Target, the Mth938-like domain-containing protein from Arenimonas: MQITQELPDFRYLCRGVSAGGVLVNERELRASFLLTPHELVEDWTLDTLTAADDAHWQRVLDLQPALFILGTGDVQAFPAPKQLAFFLQRGIGFETMNNAAAARTFNILAQEGRNVVAGFLIAQ

Starting nanobody, numbered sequentially along its chain: QVQLVESGGGSAQPGGSLRLSCAVSGSTSDILAVGWFRQAPGKQRELVARILRFASYINYADSVKGRFTISRDNGWNTVYLQSNSLKPEDSAVYYCNVILDEDPYGPTPEYWGQGTQVTVSS

Every structure and outcome here is computed, and none has been measured in a binding experiment.

## Round 1

How does L32F/I99Q, in CDR1 and CDR3, compare with the starting design, the first incumbent?

Prediction: A large loss. In the incumbent, Leu32 lies against the target's helical Arg104 and Ile108, and Ile99 also meets Ile108. The variant has no reliable pose. A bulky ring or a polar amide could each spoil this hydrophobic fit.

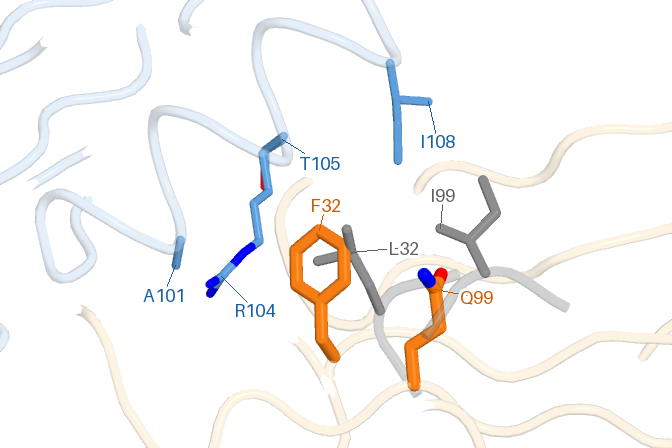
L32F/I99Q near target Arg104 and Ile108, with old side chains gray, new ones orange and target residues blue. In every panel, a dashed line is a polar contact in that particular model; the discussion ignores those that don't recur across predictions.

## Round 2

What follows from L32Y/N59D, in CDR1 and CDR2?

Prediction: Binding is predicted to diminish sharply, and the model cannot place the binder with confidence. Position 32 again trades leucine for a ring. Binder Asn59 had hydrogen-bonded to target Glu112, whose negative charge would plausibly repel an aspartate.

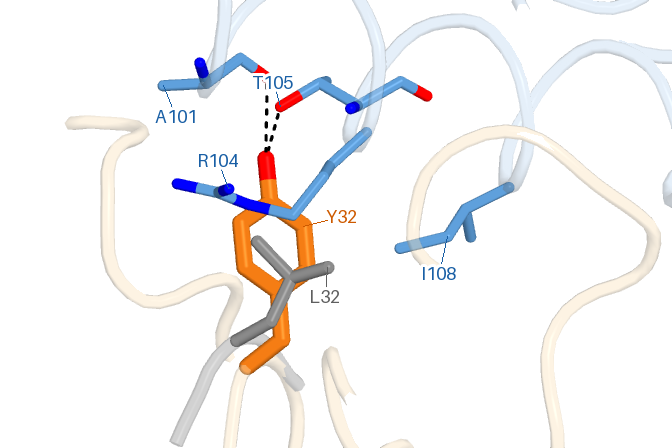
L32Y with target Arg104, Thr105 and Ile108.

## Round 3

What is the effect of Y57Q/D101E, in CDR2 and CDR3?

Prediction: It ranks about the same, and the incumbent stays. Binder Tyr57 rested on target Leu109 and hydrogen-bonded to Arg114, while Gln57 only grazes Ala66 and Arg114. Binder Asp101's salt bridge to target Arg104 fades to slight contact with the longer glutamate. Binder Ser56 also loses a hydrogen bond to target Glu95, though Asn59 now leans on that chain's Glu112. The contacts do not explain why these losses cost so little.

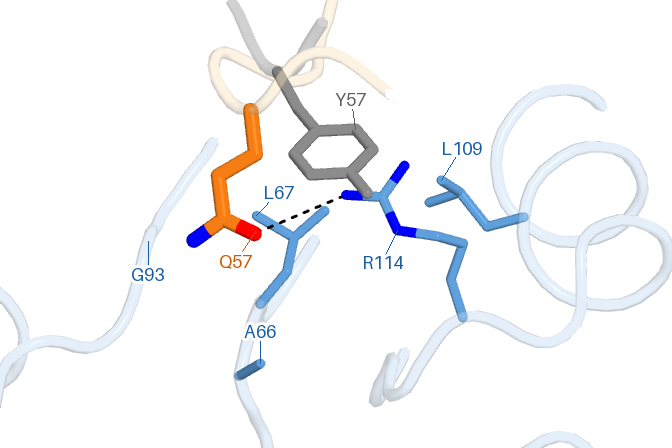
Y57Q among target Ala66, Leu67, Leu109 and Arg114.

## Round 4

How does N59D/D101F/E110D, in CDR2 and CDR3, fare?

Prediction: It ranks far worse, with no dependable pose. Phenylalanine cannot keep binder Asp101's salt bridge to target Arg104, and Asp59 again replaces the hydrogen-bond partner of target Glu112 with a like charge. Binder Glu110 only brushed target Met1, so its shortening seems the least likely cause.

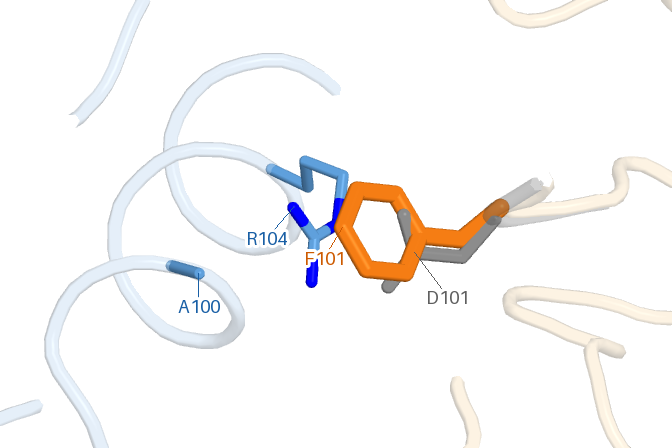
D101F with target Ala100 and Arg104, the variant laid onto the earlier design's pose.

## Round 5

What does L32F/L52H do in CDR1 and CDR2?

Prediction: It is predicted to destabilize the complex severely, leaving the pose uncertain. Both binder leucines touched target Ile108, with Leu32 also reaching Arg104 and Leu52 reaching Leu109. The more polar histidine probably suits this greasy helix face poorly, though Phe32 may be harmful by itself.

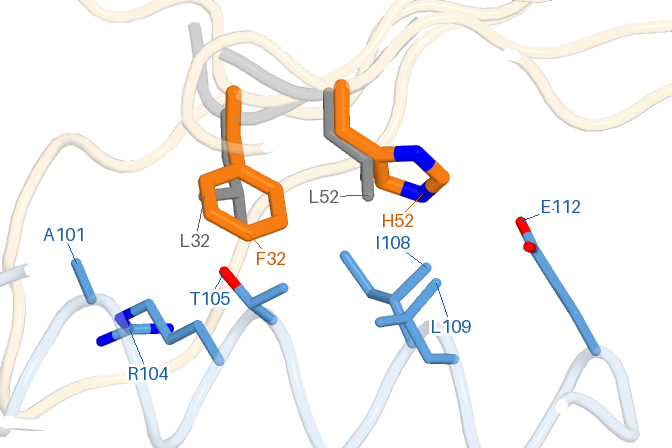
L32F/L52H near target Arg104, Ile108 and Leu109.

## Round 6

Where does L32Y/N59Y, in CDR1 and CDR2, rank?

Prediction: Far worse than the incumbent, again without a trustworthy pose. Tyrosines replace the binder leucine on target Arg104 and Ile108 and the asparagine bonded to target Glu112. Every aromatic substitution at position 32 has accompanied a large predicted loss, suggesting limited room, although none was tested alone.

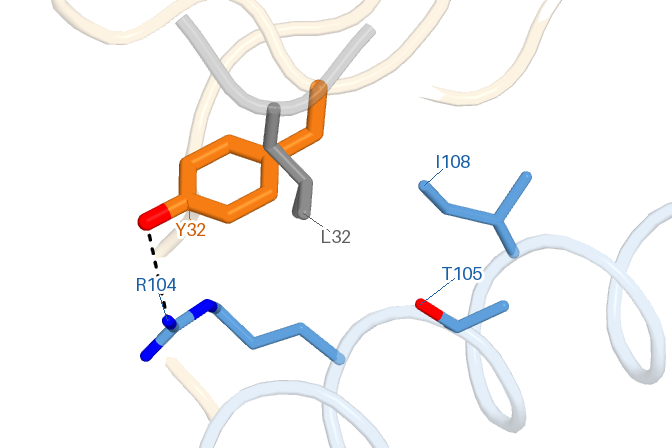
L32Y beside target Arg104, Thr105 and Ile108.

## Round 7

What comes of A33M/N59T, in CDR1 and CDR2?

Prediction: A gain, making this the incumbent. Binder Ala33 hardly reached target Ile108, whereas the longer Met33 settles on both Thr105 and Ile108. Binder position 59 exchanges its hydrogen bond to target Glu112 for a hydrogen bond and packing with Arg114. The pose shifts: binder Leu32 leaves target Ile108 and gains Ala101, while binder Leu52 moves from the target helix to strand residues Leu67 and Glu95. Either mutation could drive the gain.

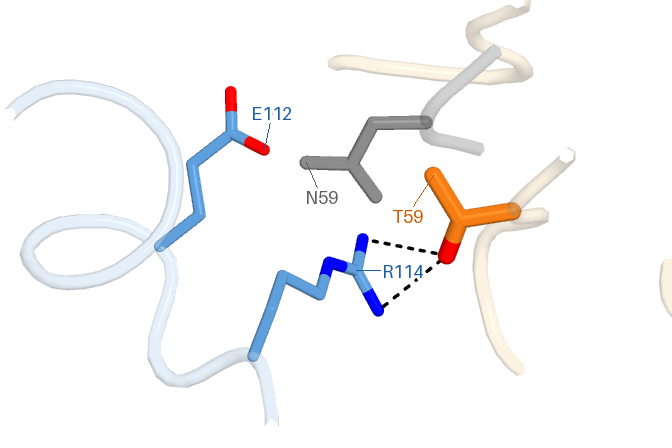
N59T with target Glu112 and Arg114.

## Round 8

How does F54Y/D103G, in CDR2 and CDR3, change the picture?

Prediction: It is predicted to boost binding, and both mutations carry forward. Binder Tyr54 keeps the phenylalanine's packing and backbone hydrogen bond with target Glu95, and adds a hydrogen bond to Gln76. Binder Gly103 gives up the aspartate's backbone hydrogen bond to target Arg104. Nearby, binder Tyr105 gains packing on target Ala100 and Ala103 and a hydrogen bond to the Cys14 backbone. Glycine's flexibility may help CDR3 settle, but the two effects cannot be separated.

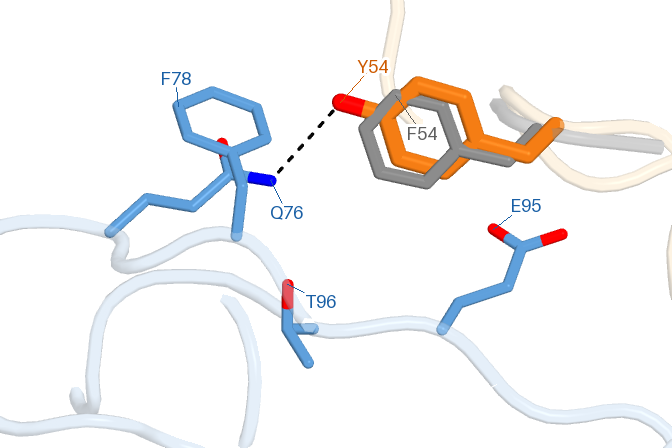
F54Y among target Gln76, Phe78, Glu95 and Thr96.

## Round 9

What happens with A55F/I99R, in CDR2 and CDR3?

Prediction: Predicted affinity is much lower. Binder Phe55 keeps the alanine's backbone hydrogen bond to target Glu95 and spreads over a patch including Leu67, Ile69 and Leu109. Binder Arg99, however, finds no stable partner where isoleucine touched target Ile108. The pose shifts, and binder Leu32, Met33 and Leu52 all lose contacts. The ring may displace its neighbors, or the charge may suit the hydrophobic site poorly.

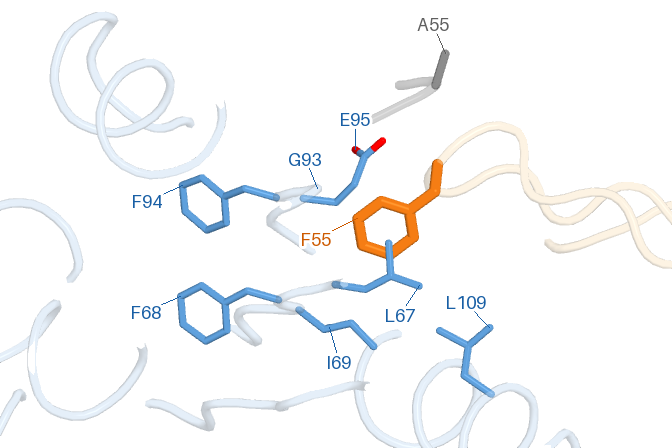
A55F with target Leu67, Ile69, Glu95 and Leu109.

## Round 10

How does Y54F/A55L/Y105R, in CDR2 and CDR3, perform?

Prediction: The result is a large predicted loss. Binder Tyr105 lay between the target's Arg15–Val17 strand and helical Ala100, Ala103 and Arg104, hydrogen-bonding to Cys14 and Asn107. In a shifted pose, the arginine replacing it moves to target Ser18 and Ala19 and forms a salt bridge with Asp74. Binder Phe54 and Leu55 touch target Glu95, but the backbone hydrogen bonds there are gone, as is the bond to Gln76. The new salt bridge apparently cannot compensate.

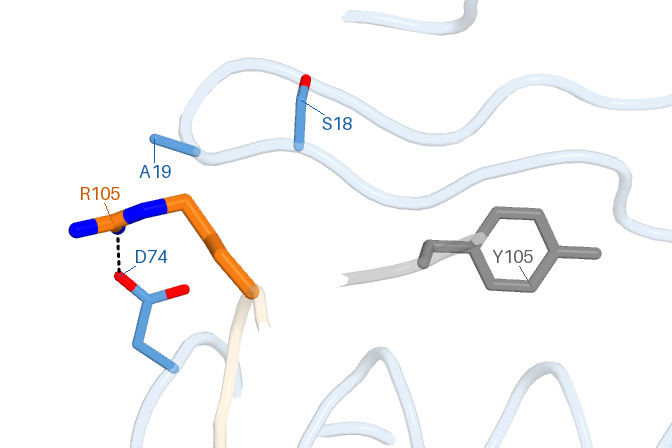
Y105R with target Ser18, Ala19 and Asp74, the old binder laid onto the new pose.

## Round 11

What is the outcome of L52I/Y105G, in CDR2 and CDR3?

Prediction: It ranks far worse, and no convincing pose emerges. Glycine removes the binder ring that filled the space between the target's strand and helix, a likely major cost. Isoleucine also changes the branching of binder Leu52, which sat on target Leu67 and Glu95, and may contribute.

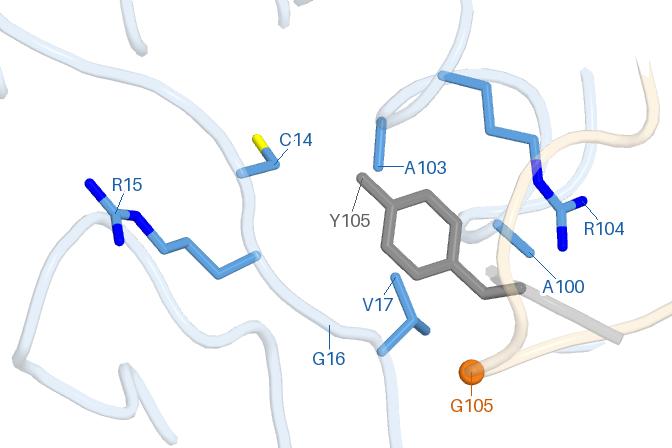
The Y105G site with target Cys14 to Val17, Ala100, Ala103 and Arg104.

## Round 12

What does M33L/R50N/Y57F bring to CDR1 and CDR2?

Prediction: The complex is predicted to be strongly destabilized, with an unreliable pose. Binder Met33 contacted target Thr105 and Ile108, and binder Tyr57 contacted target Ala66 and Leu67. Their replacements are fairly conservative. Neutral Asn50 cannot maintain binder Arg50's salt bridge to target Glu112, making it the likeliest, though unproven, cause.

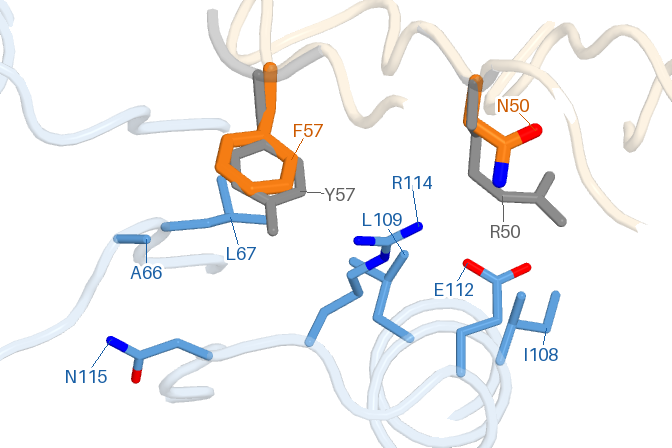
Y57F and R50N near target Leu67, Glu112 and Arg114, the variant laid onto the earlier design's pose.

## Round 13

How does M33A/A55V/T59N, in CDR1 and CDR2, compare?

Prediction: Predicted affinity is higher, and this becomes the incumbent. Binder positions 33 and 59 revert to their starting residues: Ala33 gives up the methionine's packing on target Thr105 and Ile108, while Asn59 rests on target Arg114 as the threonine did. Binder Val55 fits against target Leu67 and Glu95, where alanine offered a backbone hydrogen bond. As the pose shifts, binder Leu32 returns to target Arg104 and Ile108, and framework Leu47 meets target Glu112. Valine may fill the strand site without crowding it, but the reversions could share the credit.

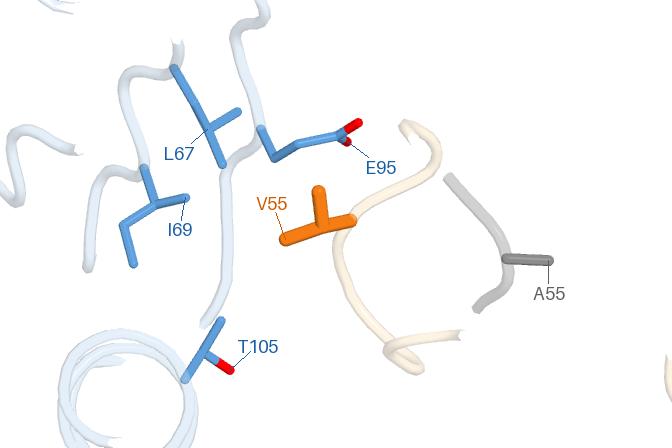
A55V with target Leu67, Ile69 and Glu95, the old binder laid onto the new pose.

## Round 14

What results from Y105N/G106M in CDR3?

Prediction: It ranks worse. Binder Asn105 makes a backbone hydrogen bond to target Arg104 but loses the tyrosine's broad packing across strand and helix. Binder Met106 leans on target Arg15, where glycine had a backbone hydrogen bond. Binder Pro104 also loses its bond to target Arg104, suggesting a less snug loop.

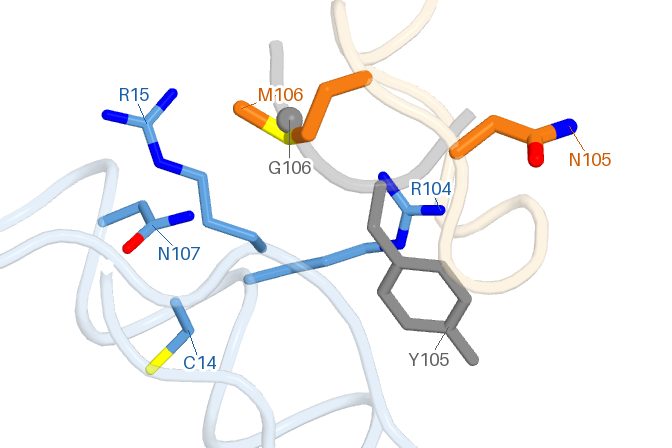
Y105N/G106M with target Cys14, Arg15, Arg104 and Asn107, the old binder laid onto the new pose.

## Round 15

What does Y54F/Y105W, in CDR2 and CDR3, yield?

Prediction: Binding is predicted to diminish. Binder Phe54 touches target Met97 and Ala101 just as the tyrosine did. Binder Trp105 stays in the tyrosine's site and hydrogen-bonds to the target's Arg15 backbone, but loses Val17, Ala100 and Asn107. Binder Glu102 and Pro104 lose their backbone bonds to target Arg104, so the larger ring may be unsettling the loop.

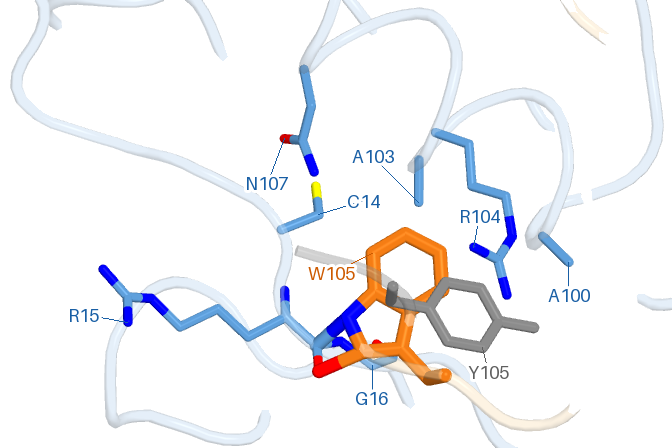
Y105W with target Arg15, Gly16, Ala103 and Arg104, the old binder laid onto the new pose.

## The final design

The best design comes from round 13: QVQLVESGGGSAQPGGSLRLSCAVSGSTSDILAVGWFRQAPGKQRELVARILRYVSYINYADSVKGRFTISRDNGWNTVYLQSNSLKPEDSAVYYCNVILDEGPYGPTPEYWGQGTQVTVSS

It differs from the start by F54Y/A55V/D103G, ranks far better, and has a confidently predicted interface.

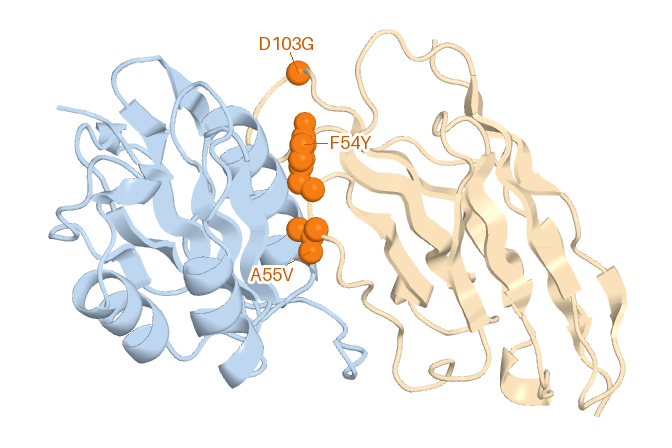
The whole final complex, target pale blue and binder pale orange, with side chains that differ from the start as orange spheres.

## What this target wants

The predictions favor aliphatic side chains on the target's helix, with binder Leu32, Leu52 and Ile99 gathered around Ile108. Binder Arg50 supplies a positive charge for target Glu112, and position 59 does best with a small, neutral polar residue beside target Arg114. Also in CDR2, Tyr54 covers target Met97 and Ala101, compact Val55 meets target Leu67, and Ser56 hydrogen-bonds to target Glu95.

In CDR3, the predictions favor Tyr105 between the target's strand and helix, since every variant replacing it ranks worse. Glycines at binder positions 103 and 106 accompany backbone hydrogen bonds to target Arg104 and Arg15. Binder Asp101 forms a salt bridge with that arginine at 104, although round 3 suggests it is not essential.

Predicted losses argue against rings at binder position 32, polar or charged residues at 52 and 99, side chains larger than valine at 55, aspartate at 59, and removing the charge at 50. Because mutations always come in groups, each preference remains an inference.